# Fitting a minibinder to the β-strand surface of an extradiol dioxygenase

The surface covered by the binder in this study was a set of β-strands and their adjoining loops on an extradiol dioxygenase from Alphaproteobacteria. It mixed aromatic and aliphatic side chains with polar and charged ones.

Target sequence: MTWKPEGYTSLSPYLIVPDAQKTLDFVAKVFSAEPLRIHRRDDGSIMHAEARIDDTVLMMGEMAEGPKSNVHVYCANVEQAFQRALDAGGTVVQPLEPKPDGDRRGGVDDGNNTTWWLSRQEA

The binder was a 63-residue miniprotein with a long helix followed by β-strands, and it began without a reliably predicted position on the target.

Starting sequence: SDEEDAEEQARKILDHYKEVVEELGIEDTKVAVVFETKRGNIWELVIDVRDGEFSTSLRRIPQ

Computed backbone of the complex, before any changes:
Amino acid sequence: MTWKPEGYTSLSPYLIVPDAQKTLDFVAKVFSAEPLRIHRRDDGSIMHAEARIDDTVLMMGEMAEGPKSNVHVYCANVEQAFQRALDAGGTVVQPLEPKPDGDRRGGVDDGNNTTWWLSRQEA
Amino acid sequence: SDEEDAEEQARKILDHYKEVVEELGIEDTKVAVVFETKRGNIWELVIDVRDGEFSTSLRRIPQ
Repeated sequence: MTWKPEGYTSLSPYLIVPDAQKTLDFVAKVFSAEPLRIHRRDDGSIMHAEARIDDTVLMMGEMAEGPKSNVHVYCANVEQAFQRALDAGGTVVQPLEPKPDGDRRGGVDDGNNTTWWLSRQEA
Repeated sequence: SDEEDAEEQARKILDHYKEVVEELGIEDTKVAVVFETKRGNIWELVIDVRDGEFSTSLRRIPQ
């Protein structure tokens, strides 16, 4: 027995969102993210949820009010990820374009208290 | 102030996460919450749970 579950990262990003199912749906559409553990309250609402994005475990909790989260994700096909984020109902915060740091990057607000910064290293 | 906003948000997040830890019986975990204050500044709250004991760090991420 190990001190953490197999396949989990030692540190996980943790999002505070009003509606965890919306985030799970968003990351499934955008990143093909597999849901992992989902823990529900007695009324069926989600208390804690997890999804795998590539080599990382994303975690989240439901709070009706909380500060907006920002998440950066490197994507091999960043153009596809950006379009999927818009198709999933996201709105553009910054268009997908080359940046001075050598990355191509764009930002999308998912409508659920999270801005997603989607990037690919290009130089 | 921005620091007061970040500290208040961190307290609310920590209170919520303590409920999650208690309800789910989590003994060991480490999570990072990267969040934006009303002023638009980015802050990081790290919550480290070891043997049911909490420790935290809160810092501003330069932009």

Each design was made from the best design so far and compared with it. All structures and outcomes came from computation, and none was measured in an experiment.

## The binder's helix

Design 1 made the substitution L24K, and predicted affinity decreased. A hydrophobic leucine near the end of the helix became a charged lysine. Neither version could be placed reliably on the target, so contacts could not explain the difference.

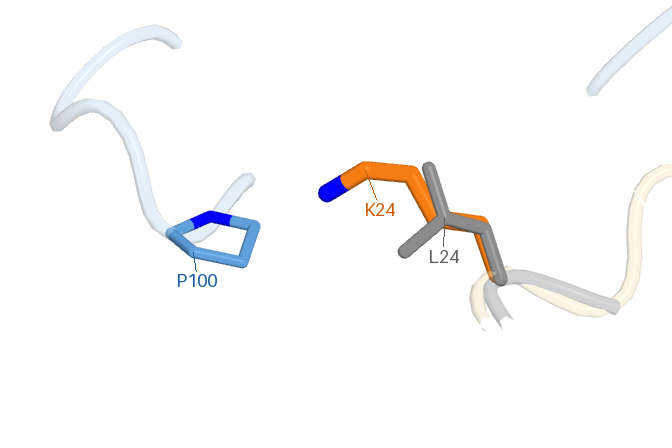
L24K near target P100, with the old binder laid onto the new pose, the old side chain gray, the new one orange and target residues blue. Only one of the repeated predictions is pictured each time, with dashes for its possible hydrogen bonds; the description keeps to bonds found in a majority of the models.

Design 2, H16F, was expected to be a much stronger binder and became the best design so far. With histidine there had been no dependable pose. The binder now had one, with F16 resting against target Y14, G61, E62 and M63. A nonpolar ring probably suited this site because it could lie over glycine and against tyrosine and methionine without burying histidine's polar nitrogens.

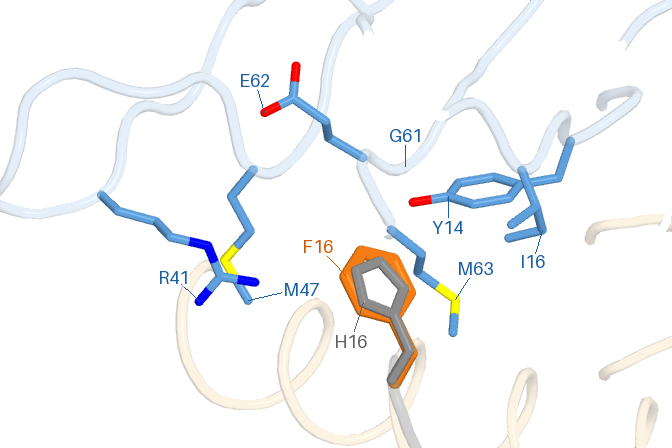
H16F among target Y14, G61, E62 and M63.

With V20W in design 3, predicted affinity decreased sharply. The valine had packed against target M47 and H48, whereas the tryptophan variant had no reliable pose. A space that fitted valine may have been too small for an indole ring.

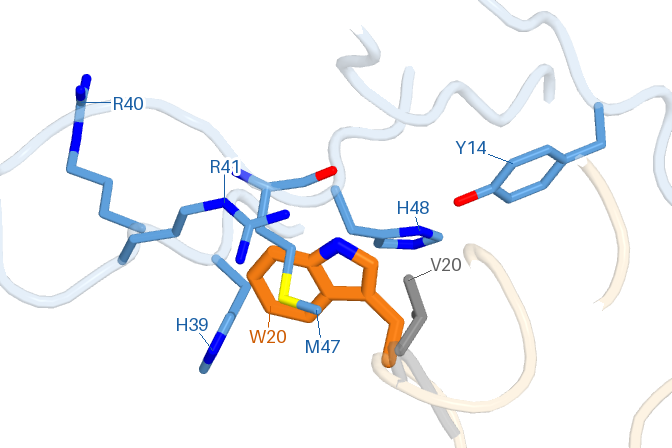
V20W laid onto the earlier pose, near target H39, M47 and H48.

Design 4 combined I13K, F16W, L24F and I42T, and was expected to be a far weaker binder. On the helix, I13 had contacted target I16 and P67, F16 the patch around target G61, and L24 target H39 and H48. I42, on the second strand, had only grazed target N70. The pose became uncertain, perhaps from added charge or bulk on the helix, although no single substitution could be blamed.

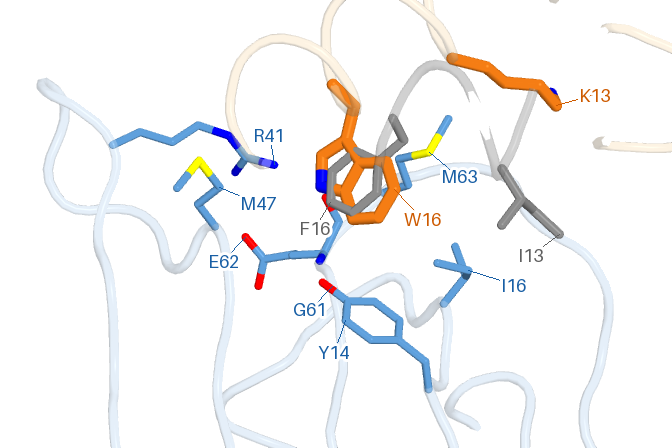
F16W and I13K near target Y14, I16, G61 and M63.

E19H, in design 5, left predicted affinity about the same and was not kept. The glutamate had leaned on target M47, which the histidine only brushed. Close packing at this helix position therefore seemed dispensable.

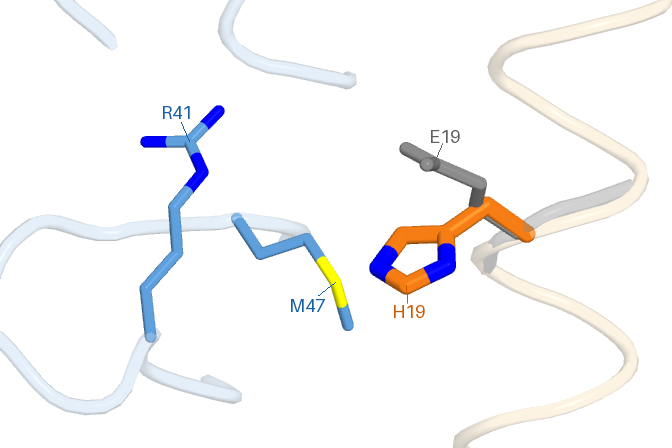
E19H beside target R41 and M47.

## The first strand and the helix beside it

Design 6 introduced V34T, and predicted affinity decreased greatly. V34 had formed a backbone-to-backbone hydrogen bond with target N70, but the variant could not be placed with confidence. Threonine has the same backbone groups and nearly the same shape, so that bond did not explain the result. Its hydroxyl may have been unwelcome where a methyl group had sat.

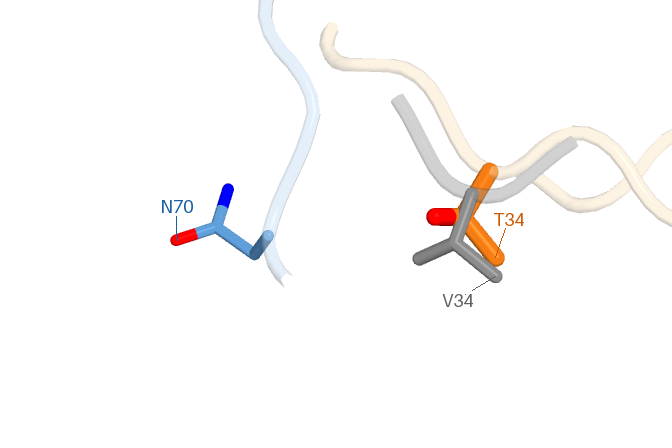
V34T beside target N70.

Q9Y, I13R, V31I and F35W together made design 7, which was expected to bind much more weakly. Binder Q9, I13 and F35 had all gathered around target P67, with I13 also reaching target I16, while V31 lay on target Y14. No clear pose remained. Crowding around the proline was a plausible cause, but the substitutions were not separated.

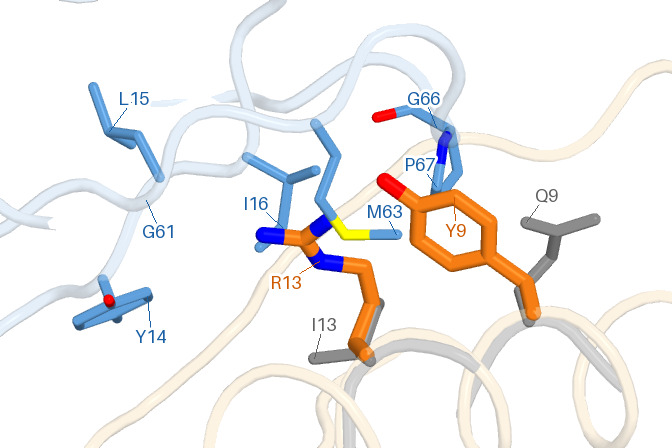
I13R and Q9Y laid onto the earlier pose, near target I16, M63 and P67.

In design 8, Y17W brought a large decrease in predicted affinity. This helix tyrosine had packed on target Y14, and with tryptophan the binder's position became uncertain. Being aromatic was evidently not enough, and either the smaller ring or its hydroxyl may have mattered.

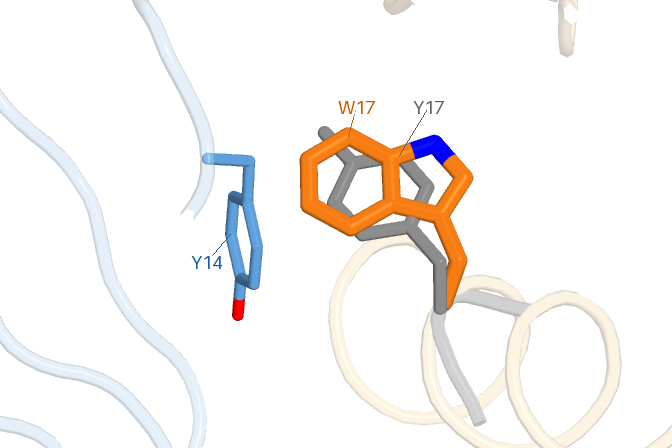
Y17W beside target Y14.

Design 9, V31L, was expected to be a far weaker binder. The valine had met target Y14 from the first strand, and the leucine variant lacked a trustworthy pose. Leucine branches farther from the backbone and favors strands less, so its shape may have fitted poorly among these neighbors.

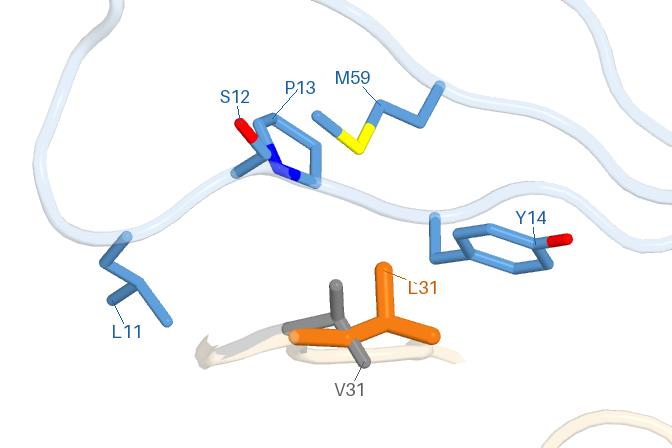
V31L laid onto the earlier pose, near target S12, Y14 and M59.

Design 10 carried V31I, R39D, I42L and F54P, and its predicted affinity decreased steeply. V31 had contacted target Y14 and I42 had skimmed target N70, while binder R39 and F54 had no consistent partner on the target. The variant had no dependable pose. Proline lacks a backbone NH, so F54P might have damaged the binder's third strand, although it was never tested alone.

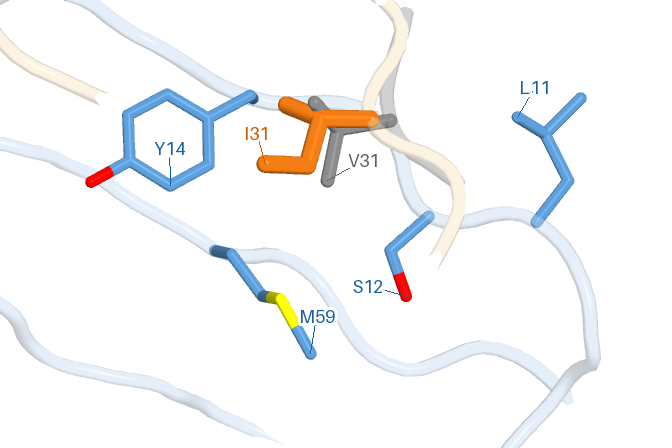
V31I laid onto the earlier pose, near target L11, S12, Y14 and M59.

## Along the paired strands

F35Y, in design 11, increased predicted affinity and joined H16F in the best design so far. Both rings packed on target P67, so the contacts showed no obvious reason for the gain. Tyrosine's more electron-rich ring may have stacked better on proline, or its hydroxyl may have suited a partly exposed site.

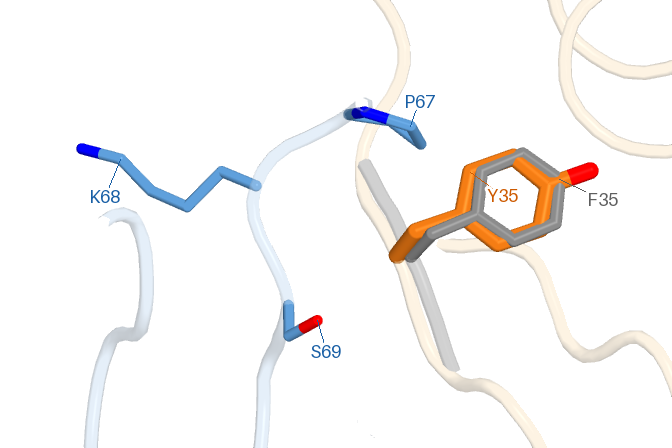
F35Y beside target P67, K68 and S69.

With V33W, design 12 was expected to be a much weaker binder. V33 had been another of the side chains touching target Y14, and its replacement left no reliable pose. Tryptophan was probably too large for a site where the helix and strand already converged.

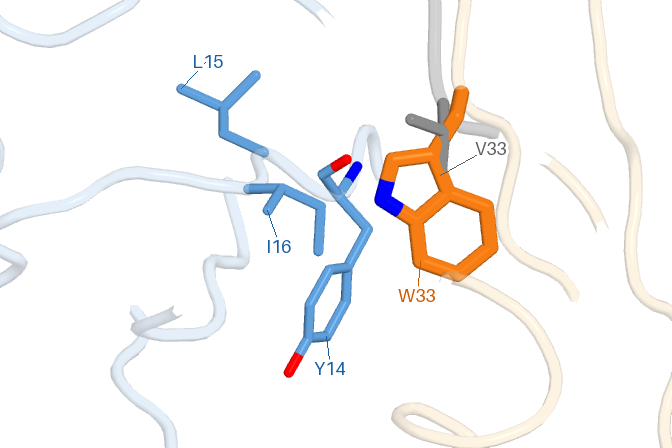
V33W near target Y14, L15 and I16.

Design 13 brought together D28N, T29Q, V31I and I42L, and predicted affinity increased, so all four were carried forward. Q29 reached target M59, whereas threonine had made no lasting contact, and L42 rested on target N70, which isoleucine had only grazed. Position 28 still just brushed target W3, and position 31 still lay on target Y14.

The added packing may have produced the gain, but no substitution could be credited individually. V31I and I42L had also appeared in design 10, a reminder that a poor combination need not rule out each of its members.

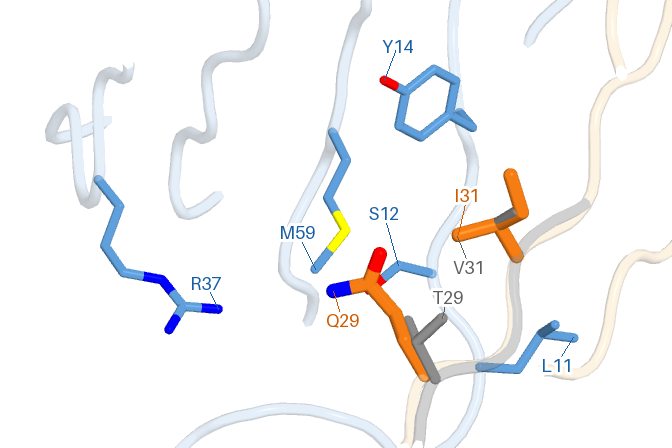
V31I and T29Q near target Y14, R37 and M59.

## The start of the strand and the end of the helix

Design 14 made the substitution Q29L, and predicted affinity decreased greatly. Glutamine had packed on target M59, yet with leucine the binder could not be placed reliably. Although leucine often pairs well with methionine, this site may have favored a polar group, which both glutamine and the earlier threonine offered.

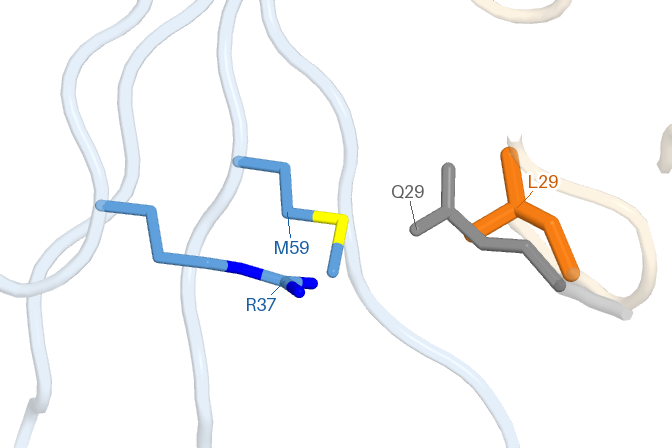
Q29L laid onto the earlier pose, near target R37 and M59.

Design 15, with V20S, L24R, K30N and Y35K, was expected to be a far weaker binder. V20 and L24 had together covered target H39, M47 and H48, and Y35 had covered target P67. K30 had lain against target L11 while its backbone bonded to that of target S12. No convincing pose survived, plausibly because so much nonpolar surface had become polar or charged, though the individual effects were unknown.

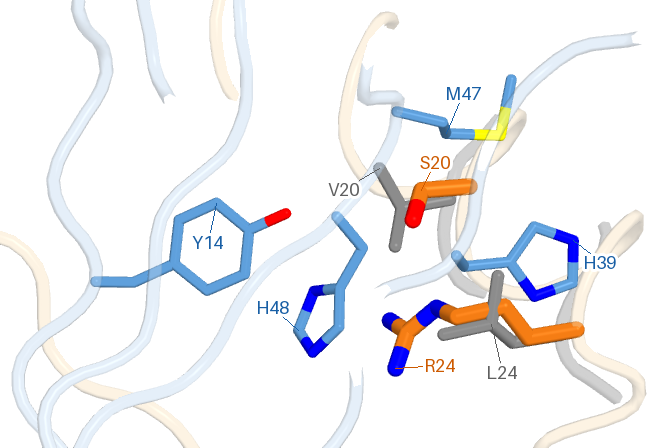
V20S and L24R near target H39, M47 and H48.

In design 16, I31N left predicted affinity essentially unchanged, and isoleucine was retained. Asparagine kept the packing on target Y14 and added a hydrogen bond to the backbone of target S12. Elsewhere, binder F16 gained contact with target I16 and binder L24 with target M47, while binder V20 lost target H48. These changes may have balanced the cost of burying an amide. Asparagine branches much as leucine does, so shape alone could not explain design 9, and the hydrogen bond or the altered neighbors may have made the difference.

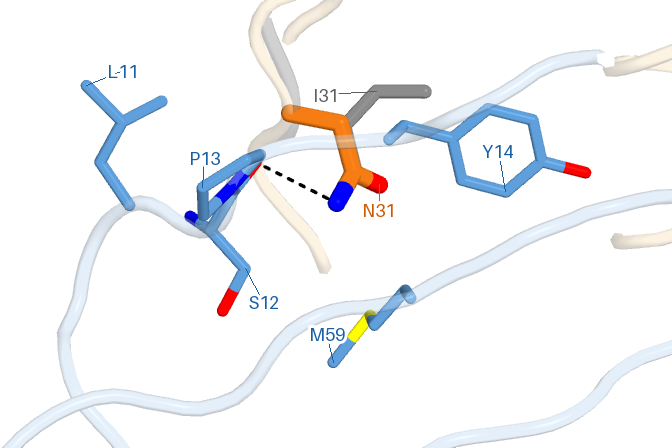
I31N near target S12, Y14 and M59.

## The whole interface

The best design overall was design 13, which carried H16F, D28N, T29Q, V31I, F35Y and I42L. It had a confidently modelled interface and was expected to be a much stronger binder than the starting design.

Final sequence: SDEEDAEEQARKILDFYKEVVEELGIENQKIAVVYETKRGNLWELVIDVRDGEFSTSLRRIPQ

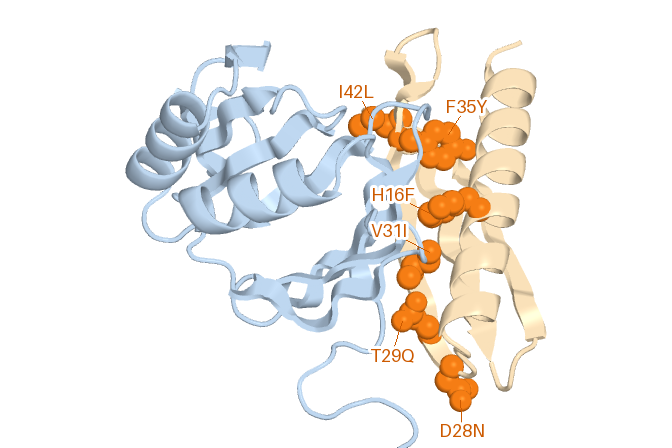
The final complex, with the target pale blue, the binder pale orange and the side chains that differ from the start as orange spheres.

The predictions favored a binder that paired a strand with the target and laid a helix alongside. The backbones of binder K30, A32, V34 and E36 bonded to those of target S12, Y14, N70 and K68. Among side chains, the clearest preferences were phenylalanine at 16, over target G61 to M63, and tyrosine at 35, against target P67.

Around target Y14, the predictions favored tyrosine at binder position 17, compact valine at 33, and isoleucine or asparagine at 31. They also favored nonpolar V20 and L24 by target H48, valine at 34, and polar glutamine at 29 by target M59. Binder E19 formed a salt bridge with target R41 in the final model, although that position had earlier tolerated histidine.

The single substitutions to avoid, by these predictions, were tryptophan at 17, 20 or 33, leucine at 29 or 31, threonine at 34 and, less certainly, lysine at 24. Closely fitting side chains appeared to suit this surface better than ones that were simply larger or more hydrophobic.